Engineer: The target is cold shock protein CspA from Alphaproteobacteria: MPDQVVGESSGTVKFFNAQKGFGFIVQDGGGEDVFVHISQVERAGLKGLAEGQKLRFSLVDRGGKVSASDIQIEGDLIEVPVGGGSSRDDRGGPPRRELTGEKASGTVKFFNGTKGFGFIQRDDGQPDAFVHISAVERAGMRGLEEGDKLEFELEVDQRGKTAAVNLVAR

The starting design is a 67-residue minibinder: GNGNYPFDWGPVSPAKMEEVIDKIIDIYAEYKAILKKLAGKISKDEKDMVYDLAMKEIDDYLDEVQN

Predicted starting complex, target first:
């Protein structure tokens, strides 16, 4: 059965995982992001899509959810690494993390226990500190709630990403 | 005639393919809801981090489907 085309759209690839065969497109005019299966990418003569690639496409309704079909590249084609390393993830082994020696305090801005992460708004006005549920569990806590007051230390990995560790309820 | 053929996730039934696609969209939507709640409250780098978490959860789900 052919899927029903319900409109035309354009957008920008948010990400595409060629190994797993799917991605999502952020529409230019707003609305929900649009699922795309690798079969539609292959019909366009491509093996994958780069983040940031601009596309035109048809919207197809699948039981109330929309996906992309009839994909066309808009503007320049952004080249996709089709095997071998990626600039984003070639760091062998677990990331090294180093304490900065800085102590901070803040208020939990957001925490989702199912997804296992959150953000802490720092009292000193510096950028938010990321917190992973592993640090919460290591501190003997079951989770965090928005508005919780914490003291913590800062840890920086080799890429400069900052995370809160050694949490203490305040 | 023949319509769509399964891709990429092995020889799965059409019903299984729809289940997998629906799950992918649902996982992604959960992270988009988080981003919507945090609109105007987090930096671009933090938004990108949330997208990376979404992608990892979906990848993990697809690994389970393939195994």
């Amino acid at each position: 059965m052919p899927d029903q085309v319900v409109g035309e759209s354009s957008g920008t690839v948010k990400f595409f995982n060629a190994q797993k065969g799917f991605g999502f497109i952020v529409q230019d005019g707003g609305g929900e992001d649009v699922f795309v299966h690798i079969s539609q990418v292959e019909r366009a003569g491509l093996k994958g899509l780069a983040e940031g690639q601009k596309l035109r496409f048809s919207l197809v309704d699948r039981g109330g959810k929309v996906s992309a079909s009839d994909i066309q590249i808009e503007g320049d084609l952004i080249e996709v690494p089709v095997g071998g390393g990626s600039s984003r993830d070639d760091r062998g082994g677990p990331p090294r993390r180093e304490l900065t020696g800085e102590k901070a305090s803040g208020t939990v801005k957001f925490f989702n226990g199912t997804k296992g992460f959150g953000f802490i708004q720092r009292d000193d006005g510096q950028p938010d500190a990321f917190v992973h549920i592993s640090a919460v569990e290591r501190a003997g806590m079951r989770g965090l709630e928005e508005g919780d007051k914490l003291e913590f230390e800062l840890e920086v990995d080799q890429r400069g990403k900052t995370a809160a560790v050694n949490l203490v309820a305040r | 005639g023949n319509g769509n053929y399964p891709f990429d996730w092995g020889p799965v039934s059409p019903a299984k393919m729809e289940e997998v696609i629906d799950k992918i969209i649902d996982i992604y939507a959960e992270y988009k809801a988080i981003l919507k709640k945090l609109a105007g409250k987090i930096s671009k780098d933090e938004k990108d981090m949330v997208y990376d978490l979404a992608m990892k959860e979906i990848d993990d789900y697809l690994d389970e489907v393939q195994n």

What does the site look like?

Analyst: The binder's two helices lie across two aromatic patches on the target's strands: F15, F22, F24 and F35 in one, F110, F117, F119 and F130 in the other. Charged target residues, including K20, D33, R62, K65 and K115, surround them. Every structure and outcome here is computed, with no assay behind it.

Engineer: Binder I24, in the first helix, rests on target F22, F24 and F35. I'm curious whether I24->M leaves the target bound more firmly in the predictions.

Analyst: No, predicted binding is about as firm, so I24 stays. Methionine keeps target F22 and F35 but loses F24. Another hydrophobic side chain seems to serve here without adding anything.

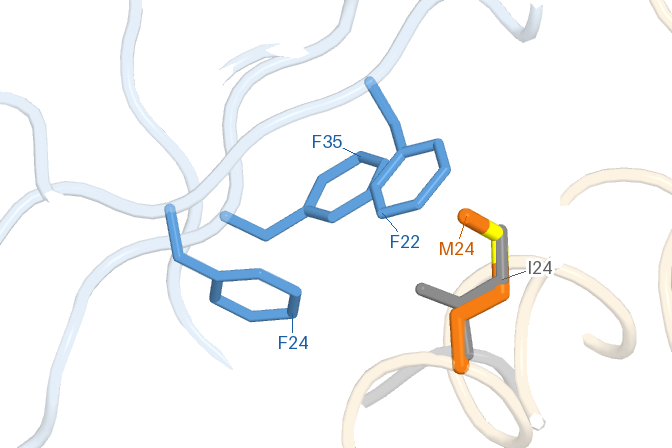
I24->M beside target F22, F24 and F35, with the old side chain gray, the new one orange and target residues blue. Dashes in these pictures mark polar contacts in a single prediction; the discussion ignores those that don't recur across predictions.

Engineer: Binder P6, in the opening loop, has no consistent target contact. Assess whether P6->A damages predicted binding.

Analyst: It doesn't; predicted binding improves, making this the best design so far. Alanine only grazes target Q19 and K20, but binder F7 gains a backbone hydrogen bond with Q19, and binder M17 meets target H37. Removing proline's ring may free the loop to settle against the target.

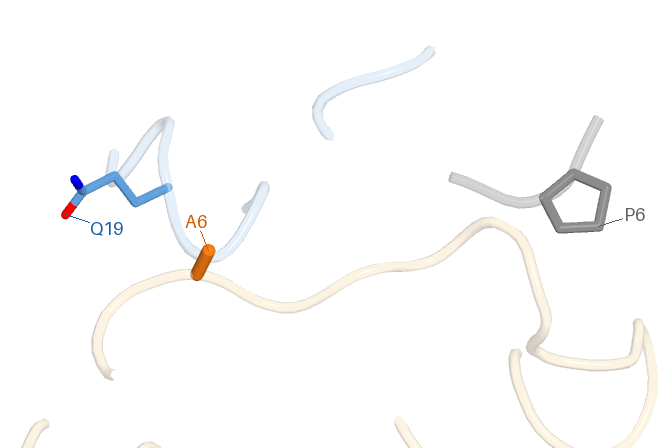
P6->A near target Q19, with the old binder overlaid on the new pose.

Engineer: Binder Y5 hydrogen-bonds to target K20 and R88 and touches D89. Binder Y28 lies on target F15, F24 and D33, hydrogen-bonding to D33. Judge the candidate with Y5->F and Y28->H: does modelled binding drop?

Analyst: Yes, it drops in the model. F5 has no lasting contact, while H28 loses target F15 and the hydrogen bond to D33. Both swaps remove a hydroxyl, and either could be responsible.

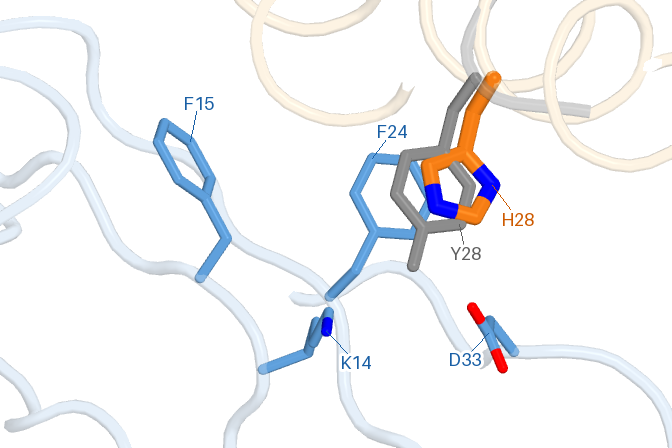
Y28->H among target K14, F15, F24 and D33.

Engineer: Binder A6 brushes target Q19 and K20, and binder I21 sits on target F35. Do A6->Y and I21->Y together give a firmer predicted hold than the best design so far?

Analyst: No, the predicted hold is weaker. Both tyrosines hydrogen-bond to target H37, and Y6 also touches target K20 and G21. However, binder F7 loses its backbone bond and binder W9 loses target K20 and H37. The added rings may displace useful loop contacts.

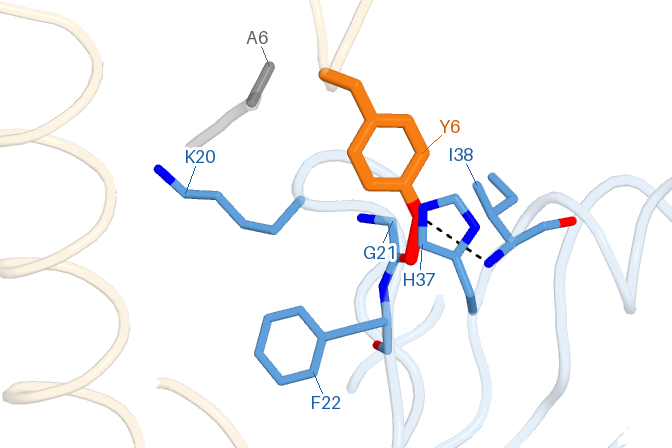
A6->Y near target K20, G21, F22, H37 and I38, with the old binder overlaid on the new pose.

Engineer: Binder L38 leans on target F110, and binder D63 forms a salt bridge with target K20. Assess whether L38->I with D63->Q harms computed binding.

Analyst: It does; computed binding suffers. The isoleucine reaches target F110 and F119, but neutral Q63 loses the bridge, and binder F7 and L62 also leave K20. Loosening around that lysine is a plausible cause, though the swaps aren't separated.

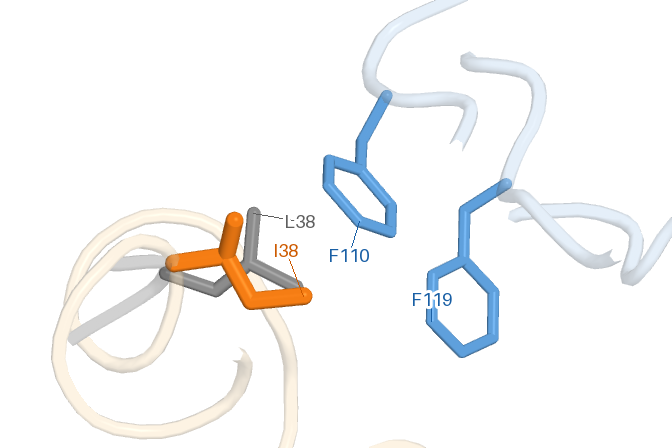
L38->I beside target F110 and F119.

Engineer: Binder K32, in the first helix, makes a salt bridge with target D33. Judge K32->L: does predicted binding fall?

Analyst: Yes, it is predicted to fall. Leucine still touches target D33 but cannot pair with its charge, and binder F7's backbone bond and M17's contact disappear too. This acidic spot probably wants a positive partner.

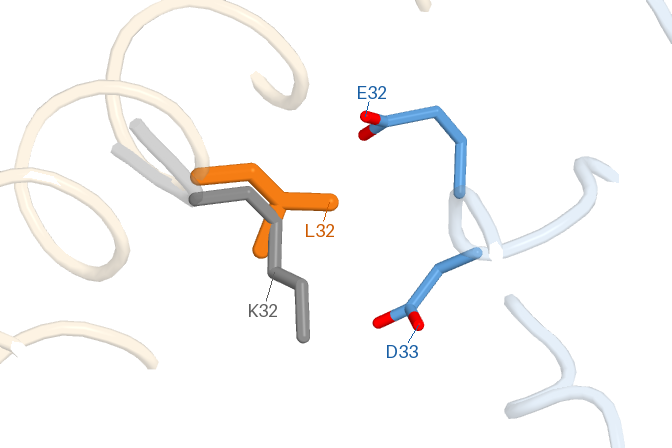
K32->L next to target E32 and D33.

Engineer: Binder N4 makes a backbone hydrogen bond to target K20, and binder E57, in the second helix, pairs with target K115. Would N4->D with E57->V bind more firmly in the model?

Analyst: No, far less firmly in the model, and the pose shifts. D4 merely skims target S39, and V57 has no stable contact. Losing polar anchors on both sides of the site may let the binder slide.

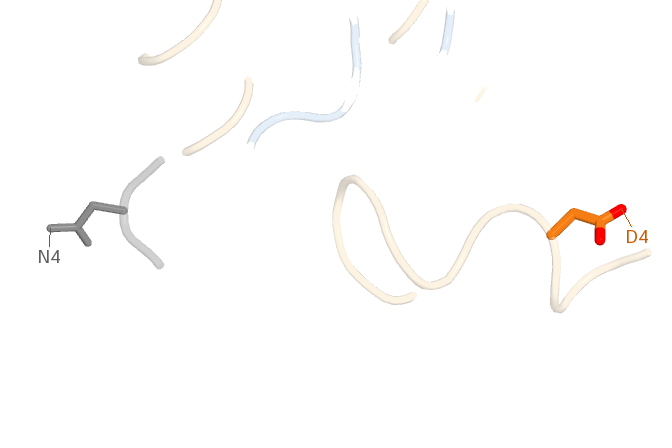
N4->D with the old binder overlaid on the new pose and no target residue near enough to draw.

Engineer: Binder L53 covers target F117 and F130. Assess whether L53->R hurts predicted binding when combined with E57->L, at the position bridging to target K115.

Analyst: It does; predicted binding suffers badly, again with a shifted pose. R53 keeps target F117 and hydrogen-bonds to H132 and the K115 backbone, but leaves F130. L57 holds nothing steadily. Both shifted candidates lack E57, suggesting its charge helps position the binder, though each carries another swap.

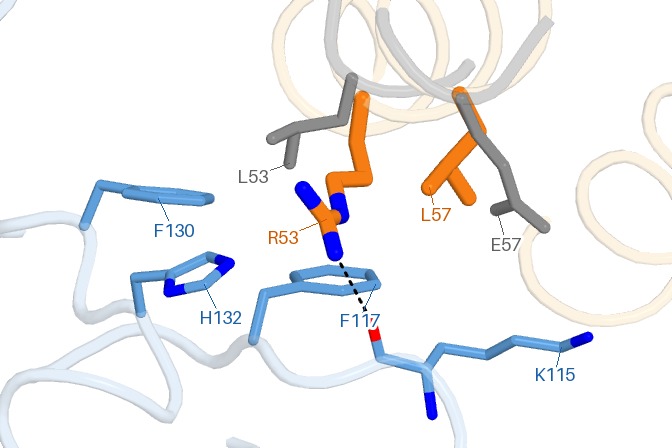
L53->R and E57->L with target K115, F117, F130 and H132.

Engineer: Binder Y31 rests against target K115, and binder V50 against target F117 and F119. Judge Y31->W with V50->Y: does computed binding drop?

Analyst: Yes, computed binding drops sharply. W31 adds target F117 and Y50 adds F110, yet binder F7's backbone bond goes, as does binder I25's contact with target F24. Extra bulk on one patch may lever the binder off the other.

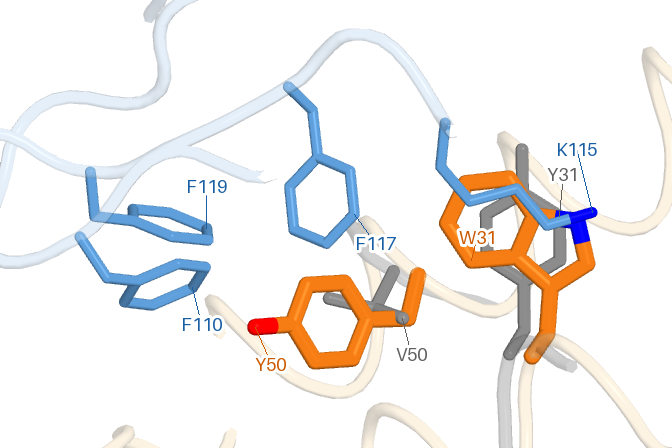
V50->Y and Y31->W against target F110, K115, F117 and F119.

Engineer: Binder E18 has a salt bridge to target R62. I'm curious whether E18->D, plus Y31->D at the position touching target K115, firms up predicted binding.

Analyst: No, it is predicted to be much weaker. D18 keeps the bridge and adds a backbone hydrogen bond to R62, but D31 loses steady contact, and binder Y28 leaves target F15. Trading a ring for a short acid beside the aromatic patch looks the likelier cost, though that swap isn't isolated.

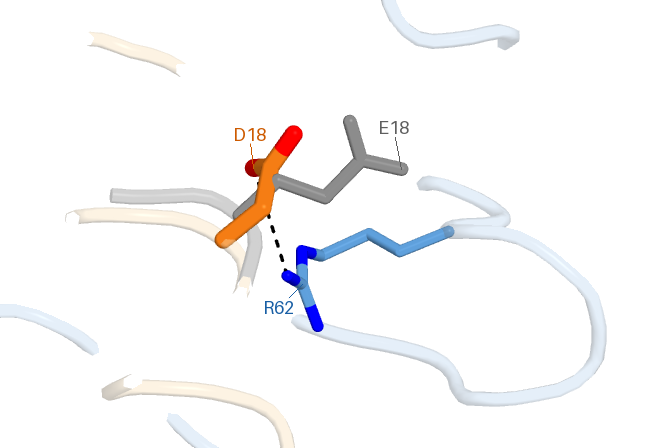
E18->D beside target R62.

Engineer: Binder M55, in the second helix, touches target F15 and F22. Assess whether M55->K damages modelled binding.

Analyst: It doesn't; modelled binding is stable, and the swap isn't kept. Lysine retains target F15, presumably through its hydrocarbon stem, but loses F22. Binder D59 gains a hydrogen bond to target N17 while binder F7 loses Q19 and K20, so the changes may cancel.

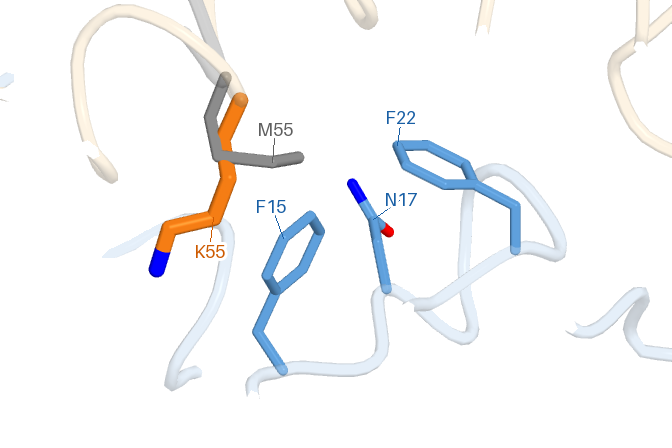
M55->K near target F15, N17 and F22.

Engineer: Back to binder I21, on target F35. Judge I21->Y alone: does predicted binding decline?

Analyst: Yes, the prediction declines. Tyrosine keeps target F35 and hydrogen-bonds to H37, but binder M17 loses H37 and binder I25 loses target F24. The ring probably crowds its neighbours, which could also account for the earlier loss alongside A6->Y.

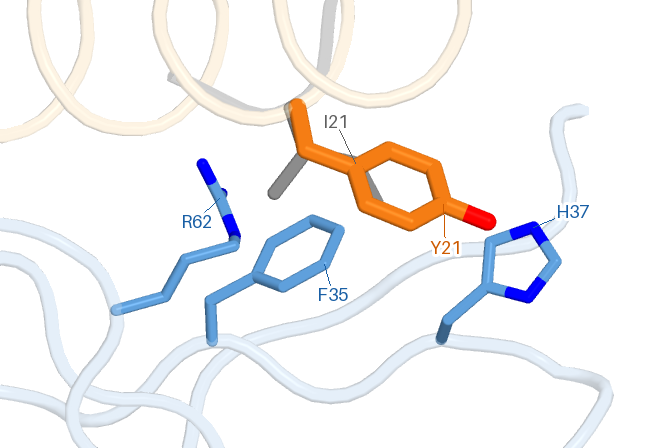
I21->Y with target F35, H37 and R62.

Engineer: Binder Y5 contacts target K20, R88 and D89, and binder M55 contacts target F15 and F22. Does Y5->S with M55->K leave the target more firmly bound in the model?

Analyst: Yes, more firmly in the model, so both swaps join A6 in the best design so far. S5 keeps only the backbone bond to target K20, and K55 keeps F15. Since M55->K alone changed little, the gain likely comes from serine or the pairing. The contacts don't explain it.

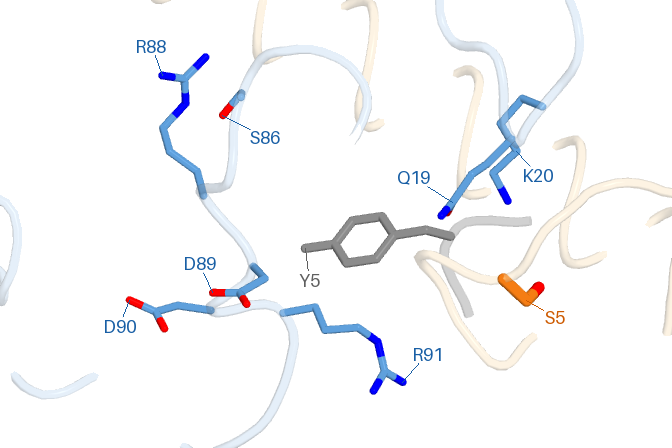
Y5->S with target Q19, K20, S86, R88, D89, D90 and R91.

Engineer: Binder I24 sits on target F22, F24 and F35. Binder E46 touches target F119 and the like-charged D128. Assess whether I24->D with E46->L damages predicted binding.

Analyst: It does; predicted binding suffers severely, and no reliable pose emerges, so new contacts can't be read. Burying an acid among phenylalanines is the likelier problem, consistent with methionine being tolerated there, but E46->L may contribute.

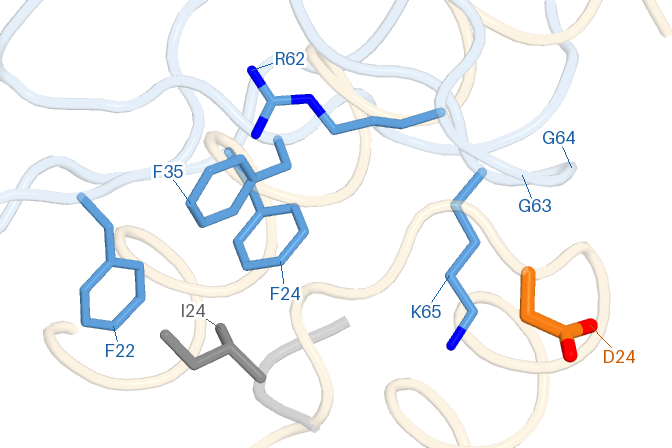
I24->D overlaid on the earlier design's pose, near target F22, F24, F35, R62, G63, G64 and K65.

Engineer: With binder E46 still by target F119 and D128, and binder L53 on target F117, judge E46->R with L53->Y: does computed binding drop?

Analyst: Yes, computed binding goes down. R46 keeps target F119 and hydrogen-bonds to the D128 backbone, without forming a salt bridge. Y53 adds target F130. These look favorable locally, but binder S5 loses its bond to target K20, hinting that the larger side chains disturb the overall fit.

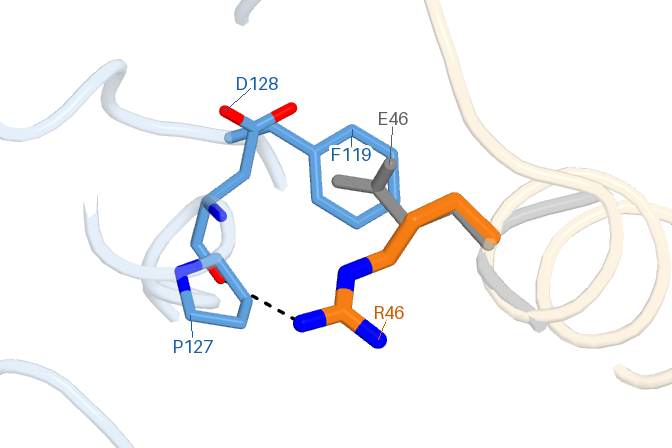
E46->R beside target F119, P127 and D128.

Engineer: Binder S5 bonds through its backbone to target K20, and binder I58 lies on target F22. Would S5->K with I58->V be predicted to bind more firmly?

Analyst: No, less firmly by prediction. Both contacts persist, and binder D22 even gains a salt bridge with target R62, so the cause is unclear. Lysine may be unwelcome near target K20, or valine may cover F22 less fully.

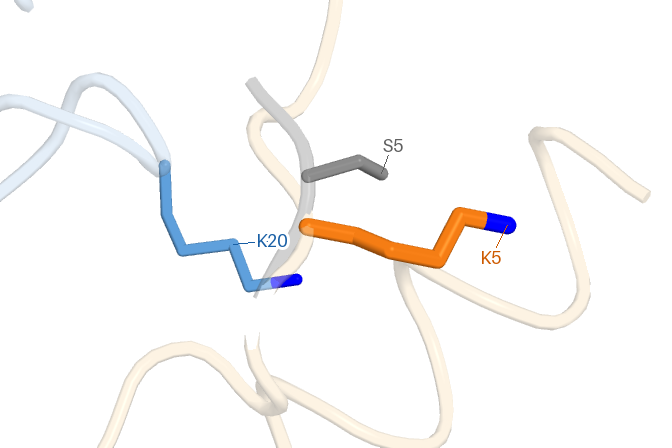
S5->K next to target K20.

Engineer: Which design is best overall?

Analyst: The one carrying Y5->S, P6->A and M55->K, with a confidently modelled interface and far better predicted binding than the start: GNGNSAFDWGPVSPAKMEEVIDKIIDIYAEYKAILKKLAGKISKDEKDMVYDLAKKEIDDYLDEVQN

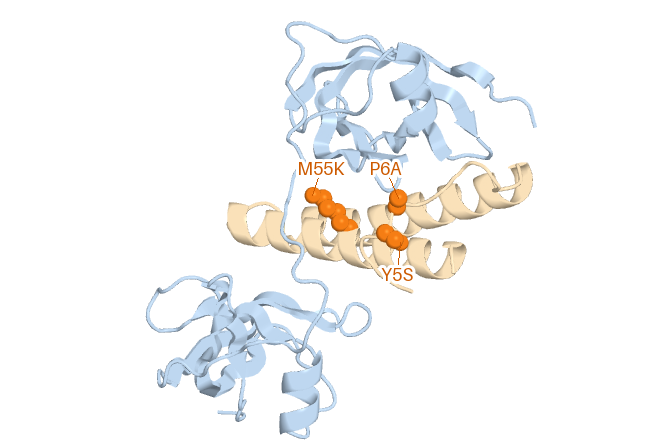
The final complex, target pale blue and binder pale orange, with side chains that differ from the start as orange spheres.

Engineer: So what does this target want from a binder?

Analyst: The predictions favor moderately sized hydrophobic side chains on both aromatic patches: binder I21, I24, I25 and I58 on the first, and I34, L38, M49, V50 and L53 on the second. Binder Y28 suits the edge, offering a ring to target F15 and F24 and a hydroxyl to D33.

Around the rim they favor complementary charges, most directly binder K32 against target D33. Support for binder E57 against target K115 and D63 against K20 comes only from paired swaps. In the opening loop they favor small residues at binder positions 5 and 6, with F7 and W9 hydrogen-bonded to target Q19 and K20.

They disfavor proline at binder position 6, tyrosine at 21 and removal of those rim charges, and probably acids at 24 or 31 and extra bulk over the second patch. A new local contact is a poor guide when established ones are lost elsewhere.